# Reading the interface between a nanobody and a cupredoxin-like protein

The starting design is a 114-residue nanobody that rests its CDR1 and CDR2 loops, along with some framework, against a cupredoxin-like protein from Gammaproteobacteria.

Target: MSTRMIRIFAFAAACVAVAAQADELPAYKLTVTDAGFEPSTLEVTAGQRFRLDVTNASKAPIEFESKPLKKEKIIAAGASTTLEFQALKPGGYKFVNEFRETEKAGQGEIVAH

Starting design: QVQLVETGGGLVQPGGSLRLSCTASGFISRYNYATWYRQAPGKQRELVAVIRTKSGKSNYTDSVRGRFTISRDNTKNMVYLQMNSLKPEDTAVYYCNVGDVESWGQGTQVTVSS

Here is the predicted structure of the unmutated complex.
Amino acid sequence: MSTRMIRIFAFAAACVAVAAQADELPAYKLTVTDAGFEPSTLEVTAGQRFRLDVTNASKAPIEFESKPLKKEKIIAAGASTTLEFQALKPGGYKFVNEFRETEKAGQGEIVAH
Amino acid sequence: QVQLVETGGGLVQPGGSLRLSCTASGFISRYNYATWYRQAPGKQRELVAVIRTKSGKSNYTDSVRGRFTISRDNTKNMVYLQMNSLKPEDTAVYYCNVGDVESWGQGTQVTVSS
Repeated sequence: MSTRMIRIFAFAAACVAVAAQADELPAYKLTVTDAGFEPSTLEVTAGQRFRLDVTNASKAPIEFESKPLKKEKIIAAGASTTLEFQALKPGGYKFVNEFRETEKAGQGEIVAH
Repeated sequence: QVQLVETGGGLVQPGGSLRLSCTASGFISRYNYATWYRQAPGKQRELVAVIRTKSGKSNYTDSVRGRFTISRDNTKNMVYLQMNSLKPEDTAVYYCNVGDVESWGQGTQVTVSS
């Protein structure tokens, strides 16, 4: 009954820590100001589900809208929301603030790679 | 500076309907969107619905989606809120606005009570 069995227990503790991290989905942040989306190009990992935390820091309501992602959400001035997305194929997925869609400040893109 | 007048509120039973109207003193087409907000006693004013004035495209907060319909008439400078399947949680003073104008009307009281 050797000290070698005690080393195996330390290895099992490391496995528990890895499992705890595997339960979290990646979360990305998107902030809306009067100047527009920050960032205007959001890079995400393709092939993995993810969450997007959208904060409307502007003085007006916005409508986050992406036709390719089939998402629409109104967000009051000063409010935040979390949107969930399916795993994306590599590519670009346009989104807008529908209330400013013709302005550069109302345009953005999610890029999956 | 636009003035806004809300009408059409009242007392209604759960499951009932009301149609709110908002009269603007100027052209609503000068603004990119119009909105309805509501404020329950002791709560902050919350967004309910928005409509693009030009296209008529609309969207709603989740709590009213499928029950409320916002519309507008650019010729009459009117904004409307059709409220169906009303719930006690919809009890509030309802306000309209256009664009990001900070002036508010008096609002119209909606009370949903059994």

Numbering runs sequentially along each chain, without an antibody scheme. The binder's Tyr33, Leu47 and Val50 cover a nonpolar surface formed by target Ala60, Pro61, Ile74, Ala76 and Phe99. Binder Arg52, Lys57 and Asn59 meet an acidic region comprising target Glu63, Glu65, Glu72, Glu98 and Glu101.

All structures and binding outcomes here are computer predictions, not measurements.

## Round 1

How should a variant with tyrosine 33 to arginine, threonine 35 to phenylalanine, lysine 57 to threonine and asparagine 59 to lysine rank against the starting design?

Result: Below it in predicted binding. The swaps replace a ring lying on target Ala60 and Pro61 and two side chains that engage glutamates. No reliable pose emerges, and no single swap can be blamed.

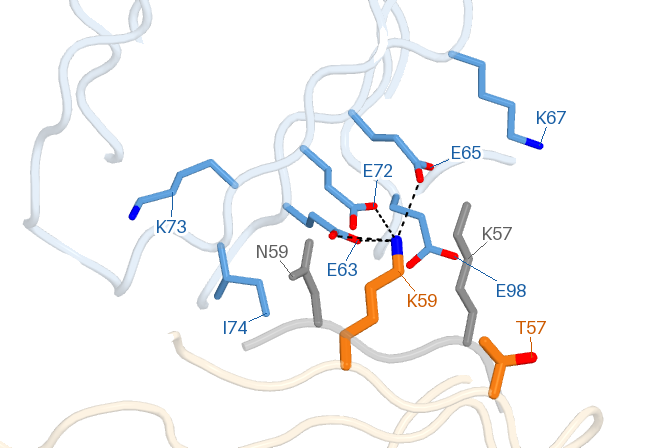
Asparagine 59 to lysine and lysine 57 to threonine near target Glu63, Glu65 and Glu98, with old side chains gray, new ones orange and target residues blue. Each close-up shows one of several predicted models, with close polar atoms joined by dashes; the text goes by what most predictions agree on, which may be fewer bonds.

## Round 2

Is asparagine 59 to lysine alone a neutral change for binding?

Result: No, it is predicted to be beneficial, and it is kept. Asparagine hydrogen-bonds to target Glu63 and Glu72, whereas lysine forms a salt bridge with Glu63 and lies against Glu98 and Phe99. A long, positive side chain plausibly suits this acidic patch. Binder Lys57 also trades target Glu65 for Glu101, while framework Thr61 and Arg65 pick up target Ile74 and Glu72.

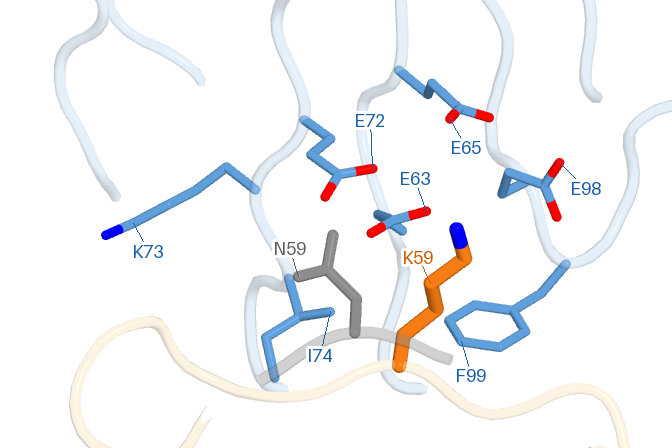
Asparagine 59 to lysine near target Glu63, Glu72, Glu98 and Phe99.

## Round 3

Say we swap tyrosine 33 to phenylalanine, arginine 52 to glycine, lysine 57 to tyrosine and aspartate 100 to glutamate. Gain, loss or no real change?

Result: A large predicted loss. The binder cannot be placed with confidence. Removing two positive charges near target Glu98 and Glu101 may contribute.

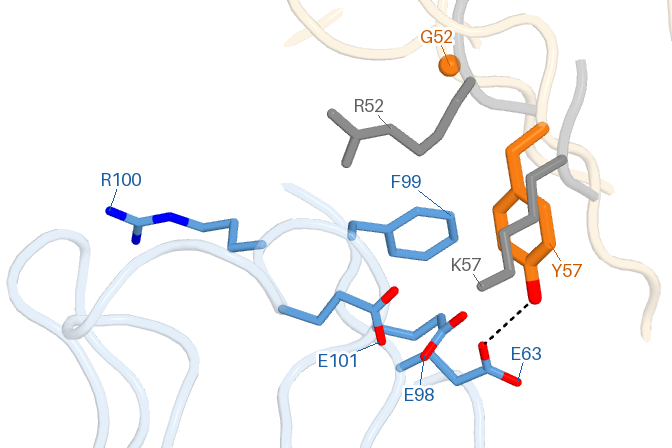
Lysine 57 to tyrosine and arginine 52 to glycine near target Glu98, Phe99 and Glu101.

## Round 4

Briefly, what do threonine 35 to phenylalanine, valine 50 to methionine, lysine 57 to asparagine and aspartate 100 to glutamine do to binding?

Result: They greatly impair predicted binding, leaving the pose uncertain. Asparagine cannot reproduce lysine's salt bridges, and larger side chains might crowd target Pro61.

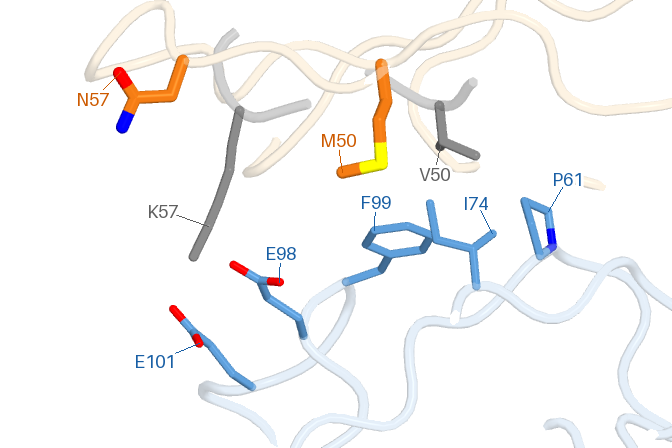
Valine 50 to methionine and lysine 57 to asparagine near target Pro61, Glu98 and Phe99.

## Round 5

Is combining tyrosine 33 to arginine, threonine 35 to arginine, valine 50 to proline and arginine 52 to aspartate an upgrade?

Result: No, it is a steep predicted downgrade. Without a dependable pose, we can only suspect that charges suit the surface around target Pro61 poorly, or that proline distorts the binder's strand.

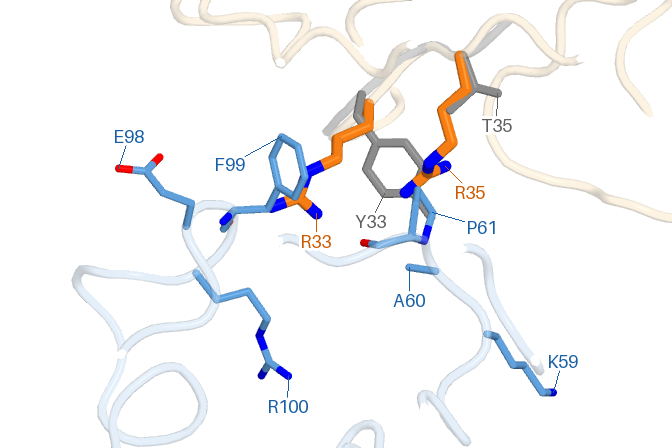
Tyrosine 33 to arginine and threonine 35 to arginine, laid onto the earlier design's pose, near target Ala60, Pro61 and Phe99.

## Round 6

Is complex formation favored or disfavored by arginine 52 to leucine?

Result: Favored in the prediction, so leucine stays. Arginine rests on target Phe99 and hydrogen-bonds to its backbone, while leucine keeps only the packing. A shorter, uncharged side chain may fit more easily here, even at the cost of a hydrogen bond.

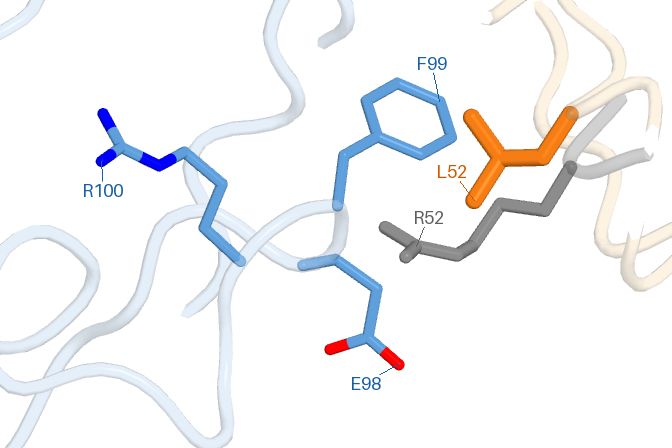
Arginine 52 to leucine beside target Glu98, Phe99 and Arg100.

## Round 7

How should asparagine 32 to lysine, alanine 34 to leucine, threonine 53 to serine and lysine 54 to glycine together rank against the best design so far?

Result: Above it in predicted binding, and all four carry forward. None of the old residues touches the target steadily, and of the new ones only Lys32 brushes target Phe99 and Glu103. Binder Tyr33 gains packing on Phe99 but loses a hydrogen bond to the target backbone, and binder Lys59 loses a salt bridge to Glu98. The loops may settle differently, though the credit cannot be divided.

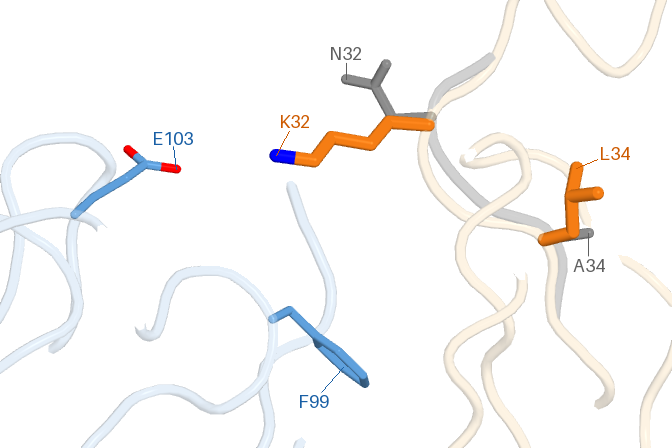
Asparagine 32 to lysine and alanine 34 to leucine, with target Phe99 and Glu103.

## Round 8

Is leucine 52 to arginine neutral in this new setting?

Result: No, it is predicted to be strongly detrimental. Arginine regains the hydrogen bond to the backbone of target Phe99 but lacks leucine's packing, and binder Lys59 loses a salt bridge to target Glu65. The extra hydrogen bond apparently cannot make up for a poorer fit.

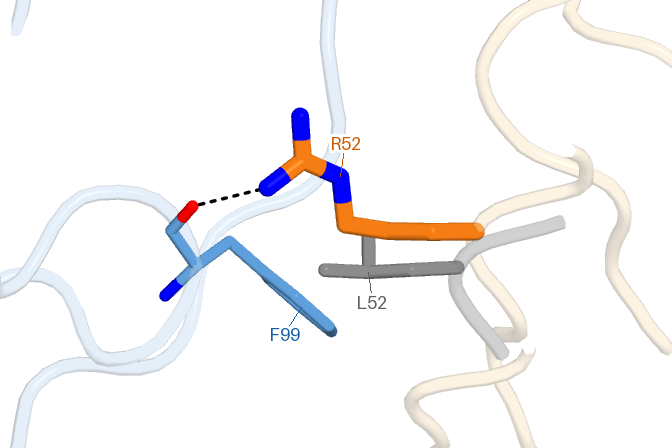
Leucine 52 to arginine beside target Phe99.

## Round 9

Say we swap lysine 32 to glutamine, threonine 35 to valine, leucine 52 to isoleucine and lysine 57 to threonine. Gain, loss or no real change?

Result: A large predicted loss. Isoleucine still meets target Phe99, but the other three make no steady contact. Losing the bonds from binder Lys57 to target Glu98 and Glu101 is a plausible cause, although packing on target Pro61 and Ile74 also thins.

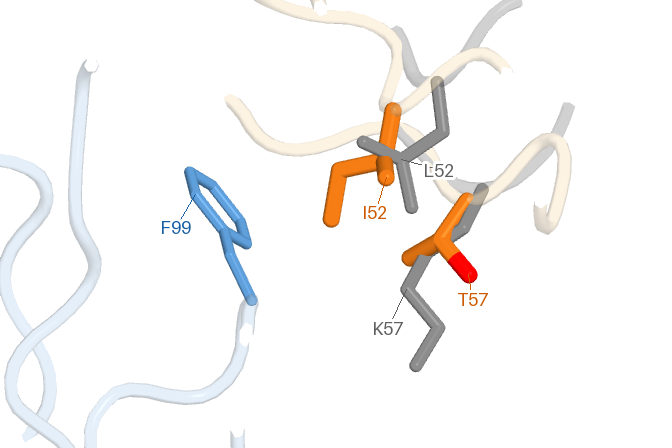
Lysine 57 to threonine and leucine 52 to isoleucine near target Phe99, with the old binder laid onto the new pose.

## Round 10

Briefly, what does lysine 57 to histidine do to binding?

Result: No real effect is predicted, and lysine stays. Lysine forms salt bridges with target Glu98 and Glu101 and hydrogen-bonds to the Glu98 backbone. Histidine lies against Glu98 and hydrogen-bonds to it, which suggests that a good polar contact can stand in for the salt bridges.

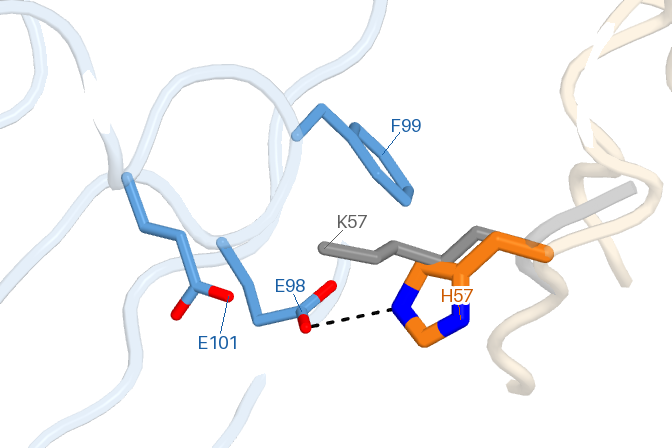
Lysine 57 to histidine near target Glu98, Phe99 and Glu101.

## Round 11

Is lysine 57 to aspartate an upgrade over the best design so far?

Result: No, it is a predicted downgrade. Aspartate keeps none of lysine's contacts, probably because it is short and repelled by target Glu98 and Glu101. The salt bridge from binder Lys59 to target Glu65 also disappears.

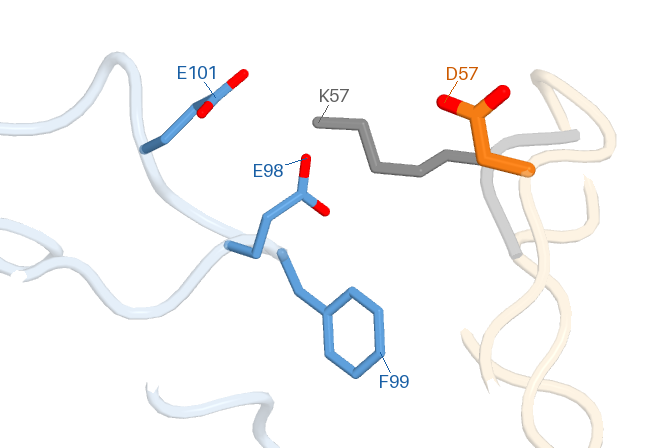
Lysine 57 to aspartate near target Glu98, Phe99 and Glu101.

## Round 12

Is complex formation favored or disfavored by valine 50 to isoleucine?

Result: Disfavored in the prediction. Isoleucine retains valine's contacts with target Pro61 and Phe99 and adds Ile74, so the contacts do not explain the decline. Perhaps the space is too snug for another carbon.

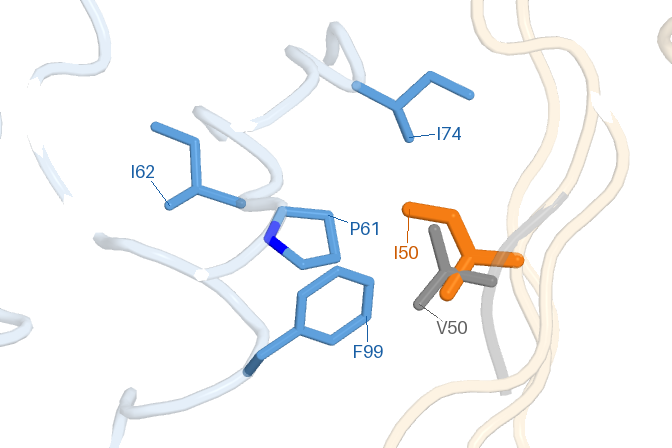
Valine 50 to isoleucine among target Pro61, Ile74 and Phe99.

## Round 13

How should tyrosine 33 to serine rank against the best design so far?

Result: Far below it in predicted binding. Tyrosine spans target Ala60, Pro61 and Phe99, while serine reaches only Pro61. The broad ring seems valuable because it covers nonpolar surface on two target loops at once.

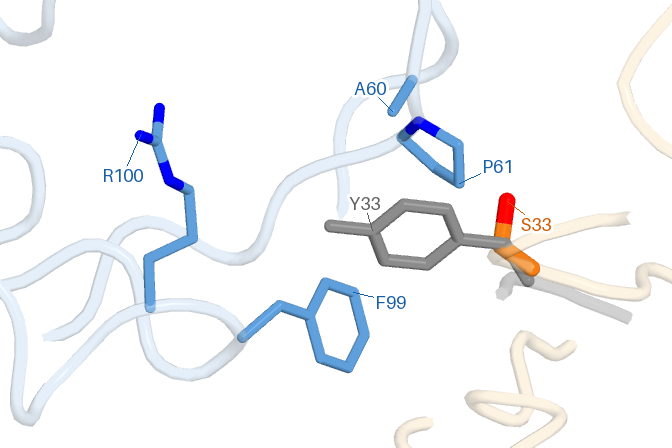
Tyrosine 33 to serine near target Ala60, Pro61 and Phe99.

## Round 14

Is leucine 52 to serine a neutral change for binding?

Result: Yes, it is predicted to be about neutral, and leucine stays. Serine only grazes target Phe99, but binder Lys57 now leans on that ring and may compensate. Leucine's advantage over arginine may therefore owe more to avoiding a bulky side chain than to hydrophobic packing.

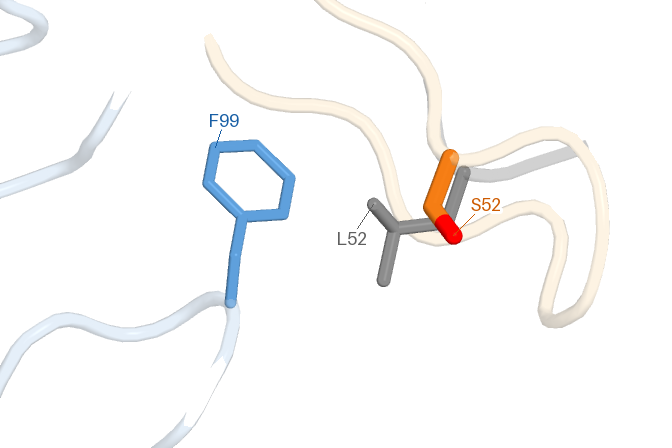
Leucine 52 to serine beside target Phe99.

## Round 15

Say we swap tyrosine 33 to proline. Gain, loss or no real change?

Result: A large predicted loss, with no trustworthy pose. Proline removes the aromatic cover over target Ala60, Pro61 and Phe99, and its constrained backbone may also reshape CDR1.

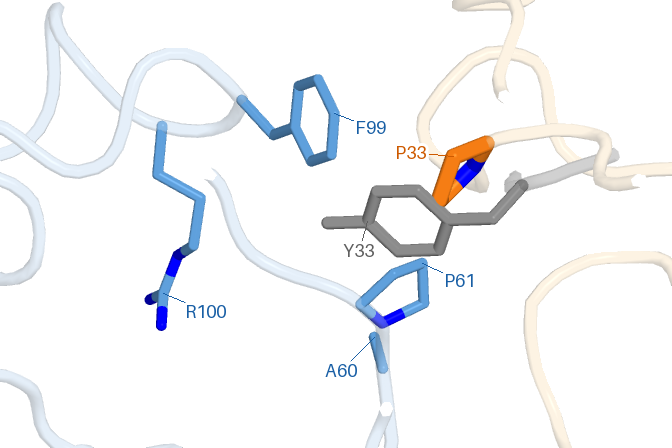
Tyrosine 33 to proline near target Ala60, Pro61 and Phe99.

## Round 16

Briefly, what do tyrosine 33 to phenylalanine, valine 50 to isoleucine, lysine 57 to tyrosine and lysine 59 to glutamate do to binding?

Result: They severely impair predicted binding, and the placement becomes uncertain. Binder Lys59 pairs with target Glu63 and Glu65, so reversing its charge probably brings repulsion. That swap is not isolated, however, and binder Ile50 is already unfavorable alone.

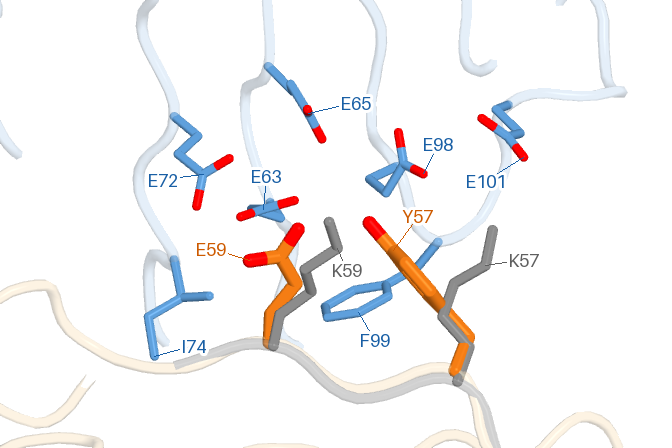
Lysine 59 to glutamate and lysine 57 to tyrosine, laid onto the earlier design's pose, near target Glu63, Glu65 and Glu98.

## Round 17

Is leucine 52 to phenylalanine an upgrade?

Result: No, it is a predicted downgrade. The new ring touches target Phe99 as leucine does, but binder Tyr33 loses its own contact there, and binder Lys59 parts from target Glu65. As with arginine, extra bulk seems to disturb neighboring contacts.

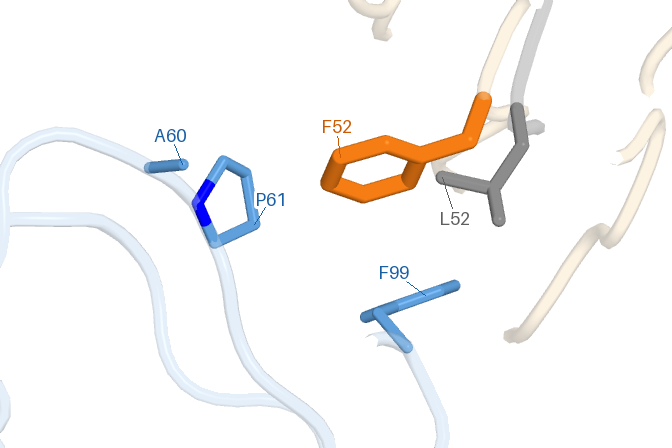
Leucine 52 to phenylalanine near target Ala60, Pro61 and Phe99.

## Round 18

Is complex formation favored or disfavored by threonine 35 to proline?

Result: Disfavored in the prediction. Only a faint contact with target Pro61 disappears, which explains little. Proline lacks a backbone amide hydrogen and may unsettle the strand just after binder Tyr33.

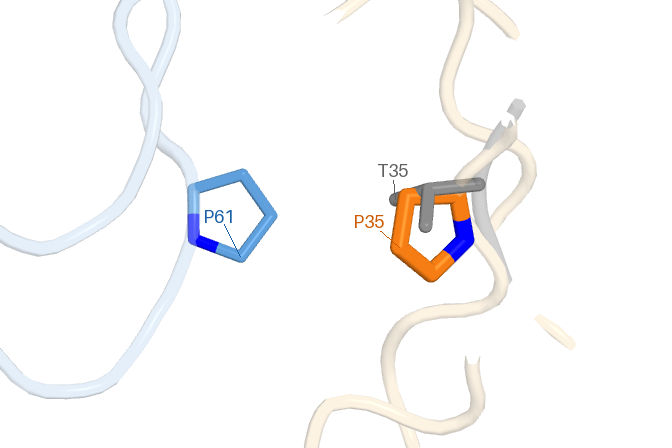
Threonine 35 to proline near target Pro61.

## Round 19

How should lysine 32 to aspartate rank against the best design so far?

Result: Below it in predicted binding. The light contacts with target Phe99 and Glu103 vanish, as does the salt bridge from binder Lys59 to target Glu65. Negative charge may be unwelcome even at the rim of this acidic site.

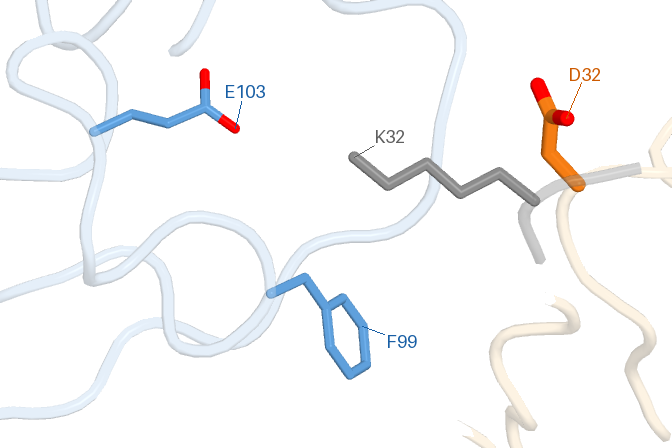
Lysine 32 to aspartate near target Phe99 and Glu103.

## What this target wants from a binder

The best design overall comes from round 7, and its predicted binding is far better than that of the start, with a confidently modelled interface. It carries asparagine 59 to lysine, arginine 52 to leucine, asparagine 32 to lysine, alanine 34 to leucine, threonine 53 to serine and lysine 54 to glycine.

Final design: QVQLVETGGGLVQPGGSLRLSCTASGFISRYKYLTWYRQAPGKQRELVAVILSGSGKSKYTDSVRGRFTISRDNTKNMVYLQMNSLKPEDTAVYYCNVGDVESWGQGTQVTVSS

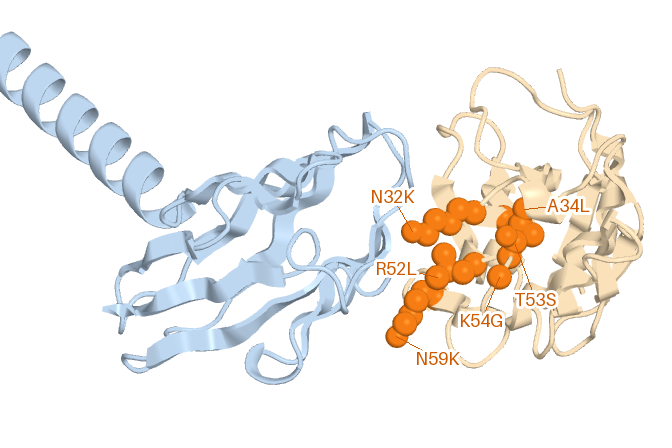
The final complex, with the target pale blue, the binder pale orange and side chains that differ from the start as orange spheres.

The predictions favor a closely fitted nonpolar center over target Ala60, Pro61 and Phe99. On the binder, that means tyrosine's broad ring at 33, a compact valine at 50, and a modest, uncharged residue such as leucine or serine at 52. Framework Tyr37, Leu47 and Thr61 extend the contact over target Ile74 and Ala76, and Arg65 pairs with target Glu72, though these positions go untested.

Around that center, the predictions favor partners for the target's glutamates. Binder position 59 is best served by lysine, facing Glu63 and Glu65, and position 57 by lysine or histidine, facing Glu98. They disfavor aspartate at binder positions 32 and 57, proline at 33 and 35, serine at 33, isoleucine at 50, and bulky arginine or phenylalanine at 52. Positive charge appears useful where it can reach a glutamate without disturbing the packing around target Phe99.